Nanobody Substitutions at the Surface of a PadR Family Regulator

The target was a PadR family transcriptional regulator from Rhodococcus sp. 1163, possibly a single domain of the full protein, and the binder was a nanobody. Residues in both are numbered sequentially along the chains shown.

Target sequence: MAKQGRDVRGLARFGEPGVLVLLSLSGGAKHGYAITADVLEQTGLQLGPGTLYGALTKMVDLGLISPLPSDDRRRPYEITMSGREALTAQIATWSRIVDTGRTRLAPA

Starting nanobody: QVQLQESGGGLVQAGGSLRLSCAASGNVSIIKEMGWYRQAPGKEREFVAGINAYETNYADSVKGRFTISRDNAKNTVYLQMNSLKPEDTAVYYCAAMNKETTLLYWGQGTQVTVSS

Structure prediction before any mutation:
Amino acid sequence: MAKQGRDVRGLARFGEPGVLVLLSLSGGAKHGYAITADVLEQTGLQLGPGTLYGALTKMVDLGLISPLPSDDRRRPYEITMSGREALTAQIATWSRIVDTGRTRLAPA
Amino acid sequence: QVQLQESGGGLVQAGGSLRLSCAASGNVSIIKEMGWYRQAPGKEREFVAGINAYETNYADSVKGRFTISRDNAKNTVYLQMNSLKPEDTAVYYCAAMNKETTLLYWGQGTQVTVSS
């Protein structure tokens, strides 16, 4: 895996697992498999299962998402107000980056 | 379509306590979570506390001092603020989050001023 220094890998770092999870859950509560499918559909990025469930555990601990009651193995999650604020802040940062890039790369 | 009315703000000395209330009316069935935000002069509005059907969540700066609670029969949430500090001075806004869109509805705000 090991190829963290490559140019393409640096760009892929904008796909941080926690932010992608928040993005997906802002569209409604869902379980892990559905989160992975939604992220792939919406962004083209693929979340590995270990990465996903590590992020879910951490984000529950931080209060960014809530696990919902479930009678089966597939526990759904929903975004909290705190998680919404974290997502909004990250989008604002990325929006400034995109706006700056568009301005500097625009034809003269 | 959702109206939020805050009450309970005021002036209090550092170390004191204050309890805010927020009553929701209108189409309350679309609300997933209710909570509180605050905005101090010259600063961005920040999350304070939230409550949904399963749990409560707090900003780190208020944990252990503030408690959010809910009266479902009255569609009302409360923020009990203890051990108040001058840095808690802000306009406090009630917020409600839509079940499907994460859209926030806002109250008009209530001023809390903590003097030292």

Every structure and binding outcome described here was estimated by computer from predictions of the interface, and none has been measured.

The first round made the substitution T102S in CDR3, and predicted affinity rose. In the starting nanobody, Thr102 lay against Ser26, a residue in a target helix, while its own backbone hydrogen-bonded to the target's Arg84. Serine kept both interactions, and its side chain added a hydrogen bond to the backbone of Ser26. Serine retains threonine's hydroxyl but lacks its methyl group, so the smaller side chain may simply have suited this spot better. Ser102 was carried forward into the working design.

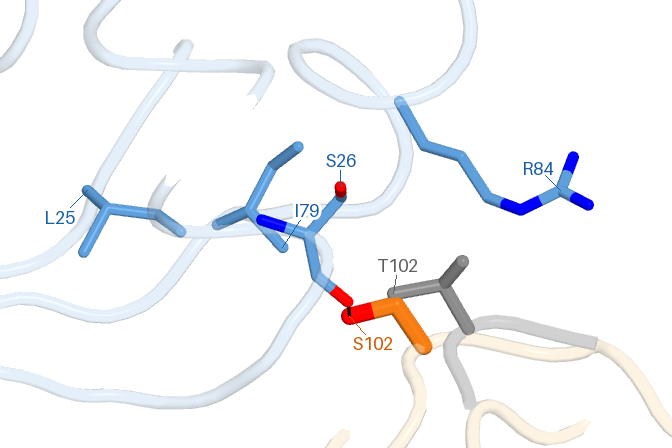
Close-up of T102S, with the old side chain in gray, the new one in orange and the target's Leu25, Ser26, Ile79 and Arg84 in blue. In every panel, a dashed line is a polar contact in that particular model; the description keeps to bonds found in a majority of the models.

Round two paired Y54P in CDR2 with T101P in CDR3, and the pair was predicted to weaken binding severely. Tyr54 had rested on the target's Leu68 and Pro69, two nonpolar loop residues, whereas Thr101 had made only light contact with Ser26. The model of the variant was too uncertain for new contacts to be read from it. Proline has no aromatic ring and restricts the backbone, so either change could plausibly have done harm, and the round could not separate them. Tyr54 and Thr101 stayed.

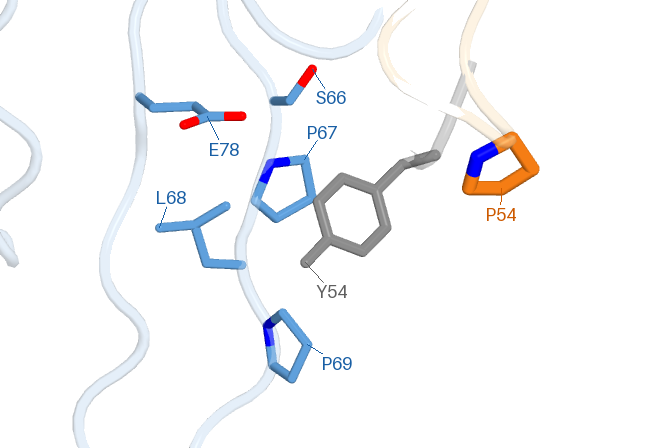
Close-up of Y54P, with the variant laid onto the earlier design's pose, near the target's Ser66, Pro67, Leu68, Pro69 and Glu78.

In round three the substitution was E55Q, also in CDR2, and it was predicted to strengthen binding. Glu55 had hydrogen-bonded to Ser66, which sits in a strand of the target. Gln55 preserved that bond and gained another, from its side chain to the backbone of the neighboring Ile65. Glutamine is nearly the same size as glutamate but uncharged, and a neutral amide probably suited these polar, uncharged partners better than a carboxylate did. Gln55 joined Ser102 in the working design.

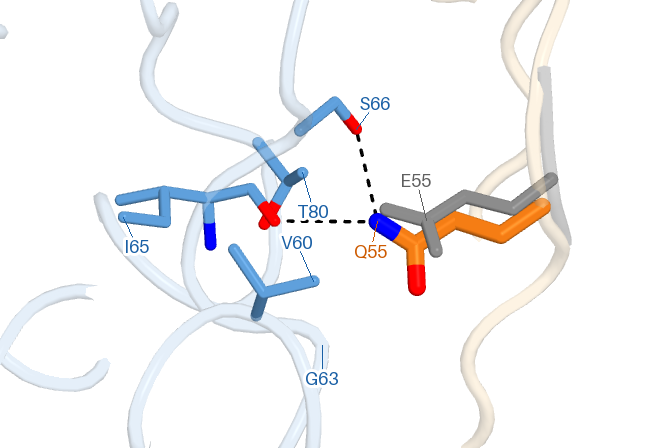
Close-up of E55Q, with the target's Val60, Gly63, Ile65, Ser66 and Thr80 drawn.

Round four combined G50R in CDR2 with S102A in CDR3, and predicted affinity fell sharply. Gly50 had lightly touched the target's Met81, and Ser102 had held Ser26 through its side chain and Arg84 through its backbone. No reliable arrangement emerged for the variant, so its contacts could not be compared. Arginine put a long, charged side chain where there had been none, while alanine removed the hydroxyl that had bonded to Ser26. Either might have contributed, and nothing in this round assigned the loss to one of them. The working design kept Gly50 and Ser102.

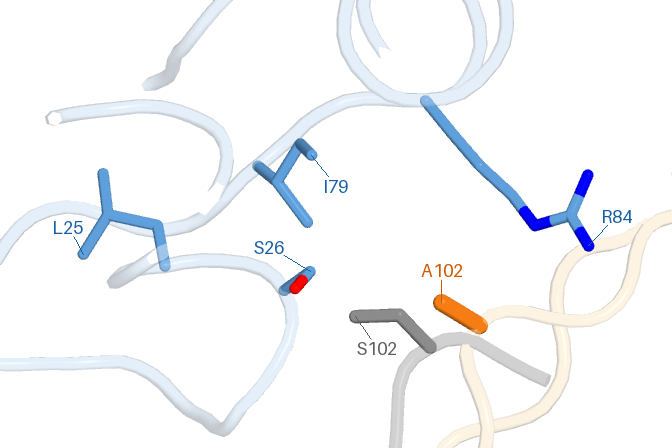
Close-up of S102A, with the target's Leu25, Ser26, Ile79 and Arg84 drawn.

Round five brought two adjacent CDR2 substitutions, N52I and A53R, which together were predicted to boost binding. Asn52 had hydrogen-bonded to Ser66, and Ala53 had made no steady contact with the target. In the new model Ile52 lay against Ser66 and Glu78, while Arg53 took on several roles: it hydrogen-bonded to Ser66 and to the backbone of Pro67, covered Leu68 and Pro69, and formed a salt bridge with Glu78. Tyr54 lost its contacts with Leu68 and Pro69, the same two residues that Arg53 now covered. The pairing of a positive side chain with the target's negative Glu78 offers a likely reason for the gain, although the round did not divide the credit between the two changes. Both were carried forward.

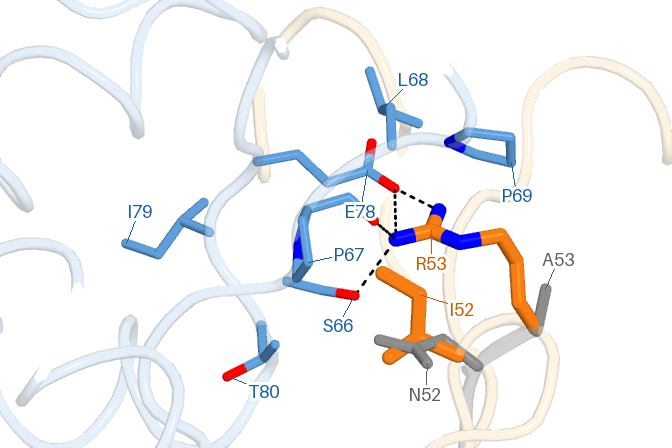
Close-up of N52I and A53R, with the target's Ser66, Pro67, Leu68, Pro69, Glu78, Ile79 and Thr80 drawn.

Round six tested E100Y in CDR3, and predicted affinity was essentially unchanged. Glu100 had only brushed Ser26, Gly27 and Gly28, where a target helix runs into a loop. Tyr100 still grazed the two glycines but no longer reached Ser26. Glycine offers no side chain for an aromatic ring to rest on, which may be why the larger residue brought no benefit. Glu100 remained in the working design.

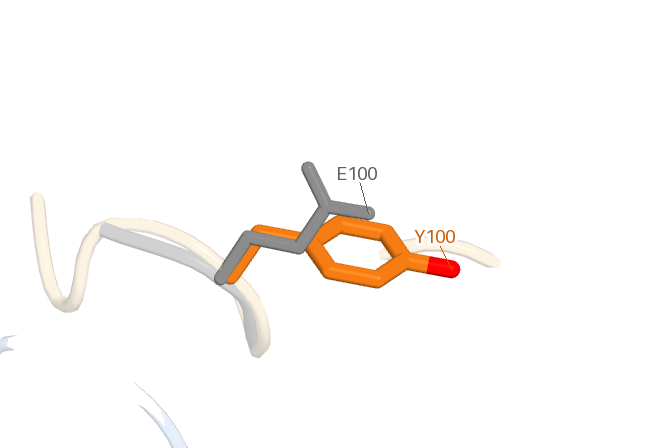
Close-up of E100Y, where no target residue is close enough to be drawn.

Round seven joined V28I, in CDR1, to the same E100Y, and the pair was predicted to leave binding about where it was. Neither Val28 nor Ile28 made a steady contact with the target, and Tyr100 again touched only Gly27 and Gly28, and lightly. Valine and isoleucine are both nonpolar and differ by a single methylene group, so little change would be expected from a position away from the interface. Neither substitution was kept.

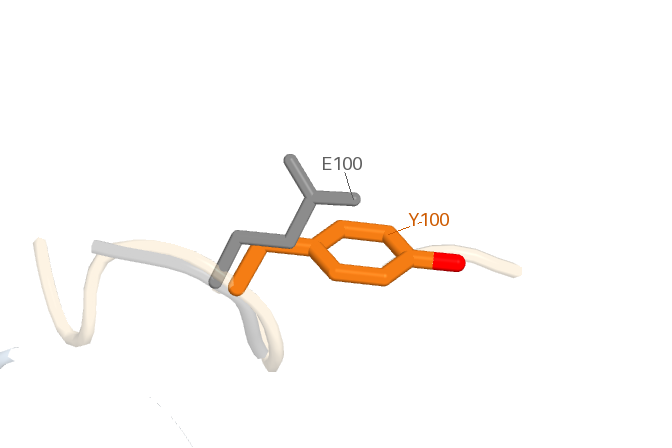
Close-up of E100Y from the variant that also carried V28I, where no target residue is close enough to be drawn.

The substitution in round eight was K99R in CDR3, and it made no appreciable difference to predicted affinity. Lys99 had no steady partner on the target. Arg99 came near Glu78 but met it only lightly, without forming a salt bridge. Both side chains are positively charged, so the exchange altered little in chemical character, and opposite charge alone did not produce a firm contact here. Lys99 was retained.

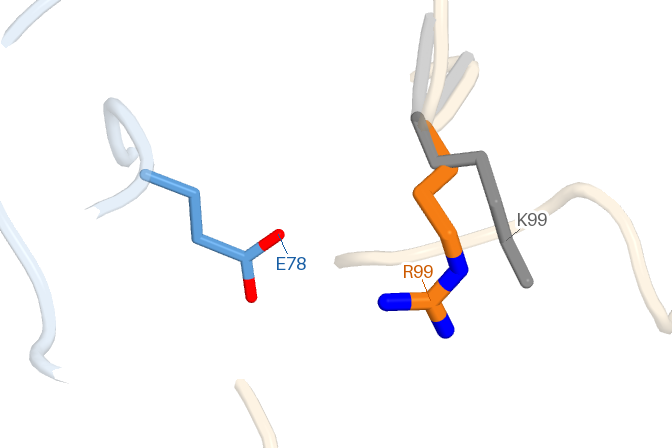
Close-up of K99R, with the target's Glu78 drawn.

Round nine made the substitution E33M in CDR1, which was predicted to diminish binding greatly. Glu33 had sat against Thr80 and Met81, where a loop of the target leads into a helix, and its side chain had hydrogen-bonded to the backbone of Met81. The methionine variant gave no dependable model, so its own contacts remain unknown. Methionine is uncharged and cannot replace that hydrogen bond, and the loss of glutamate's charged, polar character is the probable cause. Glu33 stayed in place.

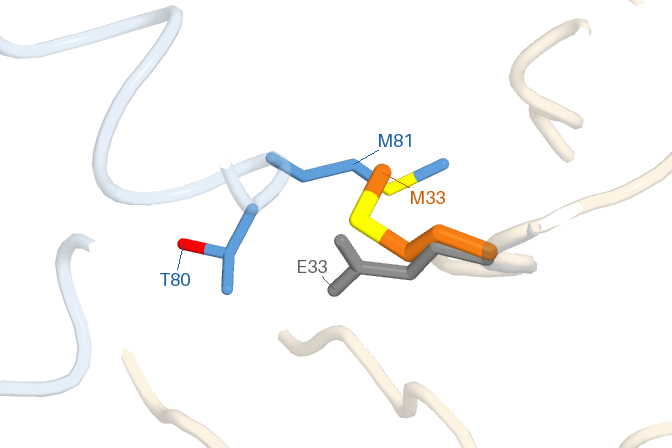
Close-up of E33M, with the variant laid onto the earlier design's pose, near the target's Thr80 and Met81.

Round ten changed a central CDR3 residue through M97Y, and predicted affinity dropped steeply. Met97 had nestled among Thr80, Met81 and Arg84 of the target. With tyrosine there, the prediction no longer settled on a trustworthy pose. Methionine is slender and flexible, whereas tyrosine carries a rigid ring and a polar hydroxyl, so the new side chain may have been too bulky or too stiff for the space. The working design kept Met97.

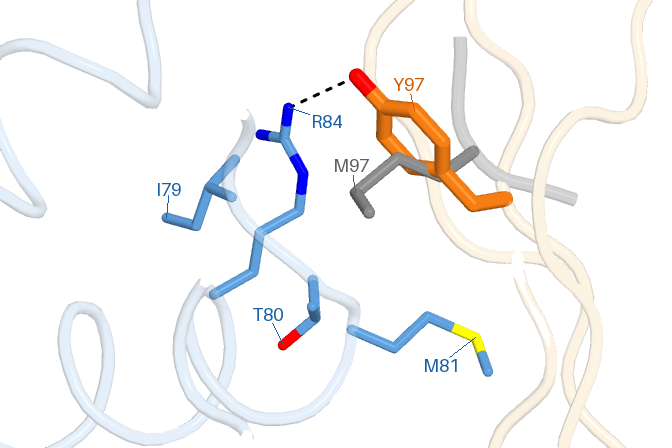
Close-up of M97Y, with the target's Ile79, Thr80, Met81 and Arg84 drawn.

Round eleven put K99R and E100Y together in CDR3, and binding was predicted to hold steady. Arg99 once more made only a light approach to Glu78, and Tyr100 grazed Gly27 and Gly28 as before. Two marginal contacts side by side did not add up to a firm one, which fits the small effect. Lys99 and Glu100 both remained.

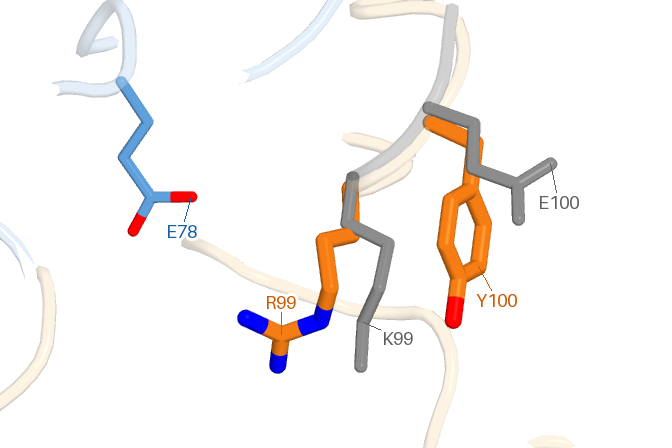
Close-up of E100Y and K99R, with the target's Glu78 drawn.

Round twelve tried V28I by itself, and predicted affinity stayed level. The CDR1 residue had no steady contact with the target before the exchange and none after it. One nonpolar side chain had replaced another of similar size, away from the partner, so the flat result is unsurprising. Val28 was left as it was.

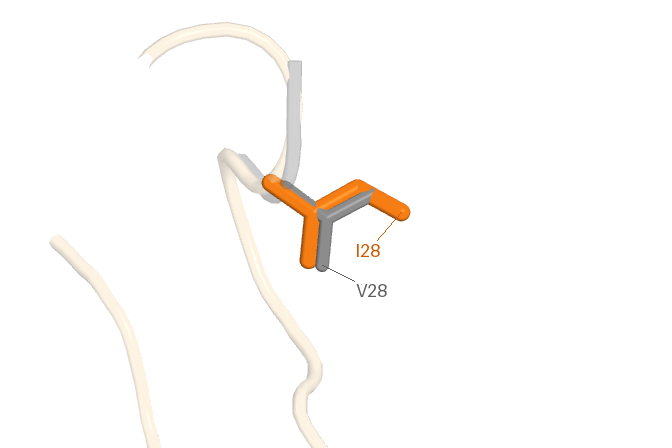
Close-up of V28I, where no target residue is close enough to be drawn.

In round thirteen, A96L enlarged a nonpolar side chain in CDR3, with no real change in predicted binding. Ala96 had touched the target's Met81 only lightly, and Leu96 did the same. Leucine has more nonpolar surface to offer, but little of it seems to have reached the target, which would explain the absence of a gain. Ala96 was retained.

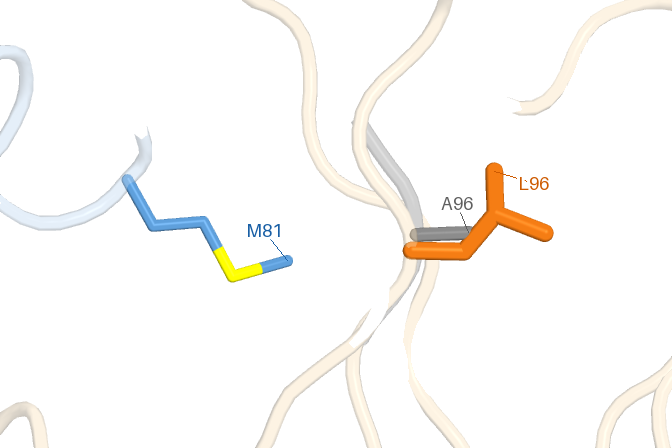
Close-up of A96L, with the target's Met81 drawn.

Round fourteen introduced G50L in CDR2, and it was predicted to weaken binding by a wide margin. Gly50 sat close to Met81 but touched it only slightly, and the leucine variant could not be modelled with any certainty. Leucine is nonpolar and so, in principle, compatible with Met81, which makes its size the likelier problem. The earlier variant carrying G50R had also fared badly, which agrees with this view, though it had included S102A as well. Glycine stayed at position 50.

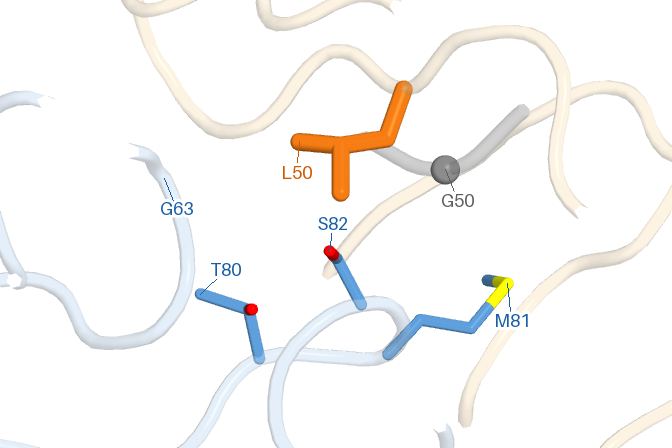
Close-up of G50L, with the target's Gly63, Thr80, Met81 and Ser82 drawn.

Round fifteen coupled N57Q in CDR2 with L104E in CDR3, and predicted affinity fell heavily. Asn57 had hydrogen-bonded through its side chain to the backbone of Gly63 and had lain against Gly63 and Ser82. The longer Gln57 bonded to the backbone of Leu62 instead and lost its hold on Ser82. Leu104 had rested on Arg84, and Glu104 both rested there and formed a salt bridge with it. Elsewhere, the side chain of Ser102 let go of Ser26. The new salt bridge evidently did not compensate for whatever was lost, but the contacts do not show which substitution was responsible. Asn57 and Leu104 were kept.

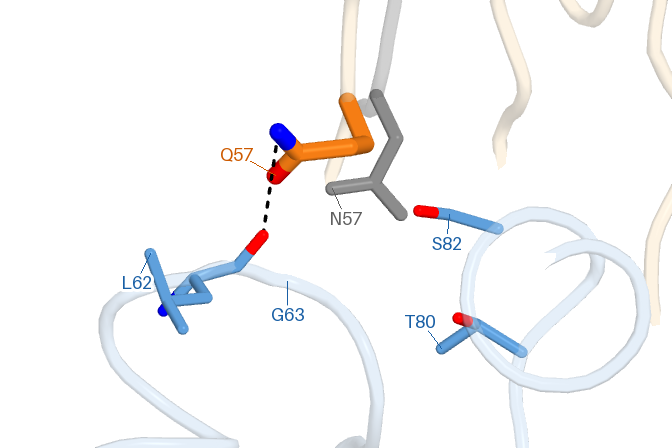
Close-up of N57Q, with the target's Leu62, Gly63, Thr80 and Ser82 drawn.

Round sixteen returned to CDR1 with E33Q, and binding was predicted to be much weaker. Gln33 retained the side-chain hydrogen bond to the backbone of Met81, added one to the backbone of Ile79 and still lay against Thr80, but it no longer covered Met81. Around it, the binder's Lys32 lost its contact with Glu78 and its hydrogen bond to the backbone of Ile79, and Met97 drew away from Thr80. Hydrogen bonding alone therefore did not account for glutamate's value. Its negative charge, absent from both glutamine and methionine, may be what mattered. Glu33 remained.

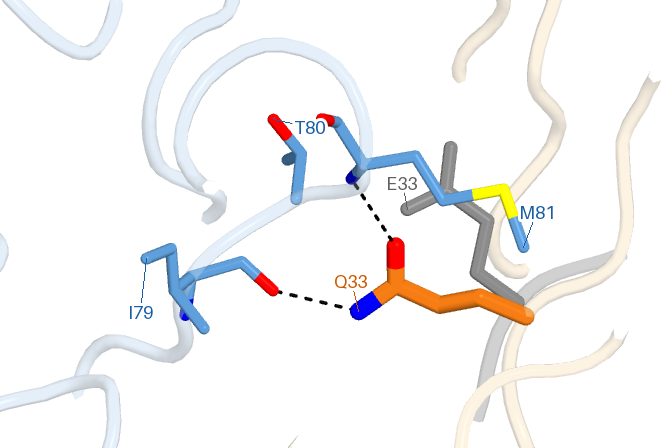
Close-up of E33Q, with the target's Ile79, Thr80 and Met81 drawn.

Round seventeen made the substitution R53V in CDR2, and predicted affinity fell drastically. Arg53 had bonded to Ser66 and the backbone of Pro67, covered Leu68 and Pro69, and paired with Glu78. Val53 made no steady contact with any of them, and Ser102 also lost its packing against Ser26. Valine is short and uncharged, so it could replace neither the salt bridge nor the hydrogen bonds. With Ile52 unchanged, this round showed that the working design relied on Arg53 in the predictions. Arginine was kept.

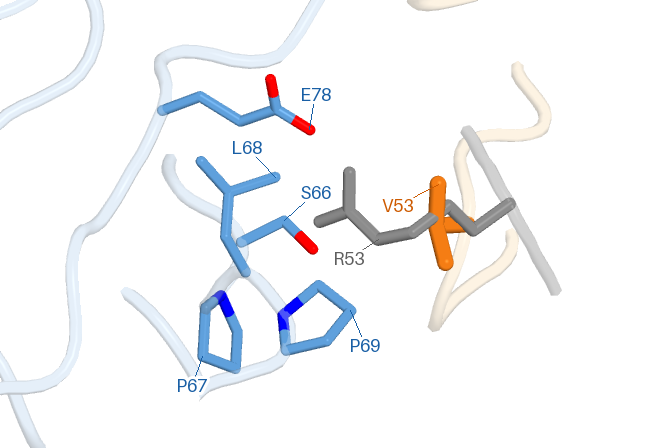
Close-up of R53V, with the target's Ser66, Pro67, Leu68, Pro69 and Glu78 drawn.

Round eighteen shortened a CDR3 side chain through E100D, and predicted affinity barely moved. Asp100, like Glu100, made only faint contact with Ser26, Gly27 and Gly28. The negative charge was preserved and the contacts were weak in both cases, which is consistent with the neutral result. Glu100 stayed.

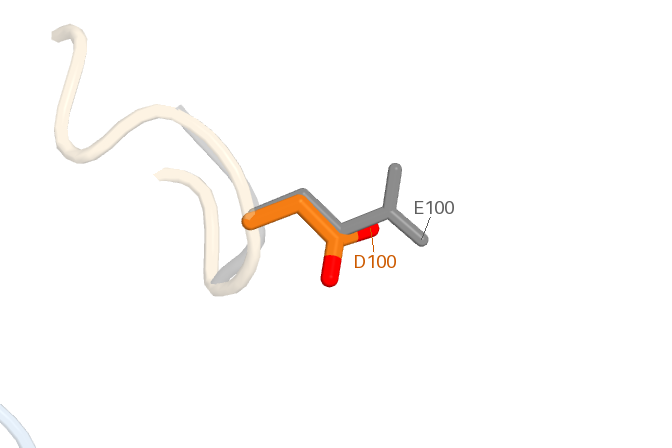
Close-up of E100D, where no target residue is close enough to be drawn.

The best design overall was therefore the one reached in round five, which carried T102S, E55Q, N52I and A53R. Its predicted affinity was far higher than that of the starting nanobody, and its interface was modelled with confidence.

Final nanobody: QVQLQESGGGLVQAGGSLRLSCAASGNVSIIKEMGWYRQAPGKEREFVAGIIRYQTNYADSVKGRFTISRDNAKNTVYLQMNSLKPEDTAVYYCAAMNKETSLLYWGQGTQVTVSS

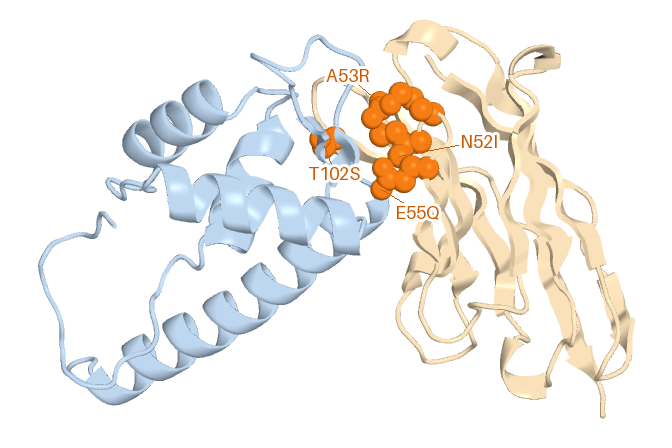
The whole final complex, with the target in pale blue, the binder in pale orange and the side chains that differ from the start shown as orange spheres.

Taken together, the predictions favored a binder that met this target with charged and polar groups in a few exact places and compact or flexible side chains between them. In CDR2, they favored a long, positive arginine at position 53, able to reach Glu78, Ser66 and the Pro67 to Pro69 stretch; a short nonpolar valine there was costly. A neutral glutamine at 55 was preferred to glutamate beside Ser66. Isoleucine at 52 belonged to the best design, but its own share was never isolated. Position 50 favored glycine, and bulk there is best avoided.

In CDR1, the predictions favored glutamate at 33, next to Thr80 and Met81, since neither a neutral polar nor a nonpolar replacement served. In CDR3, they favored flexible methionine over tyrosine at 97, and a small serine over threonine at 102, where it could bond to the backbone of Ser26. Asn57 and Leu104 appeared worth keeping, at least against a joint change to glutamine and glutamate, and paired prolines at 54 and 101 are best avoided. The substitutions tried at 28, 96, 99 and 100 changed little, so these positions offered little leverage. The broader lesson is that an added contact, even a salt bridge, was predicted to help only when the rest of the interface stayed in place.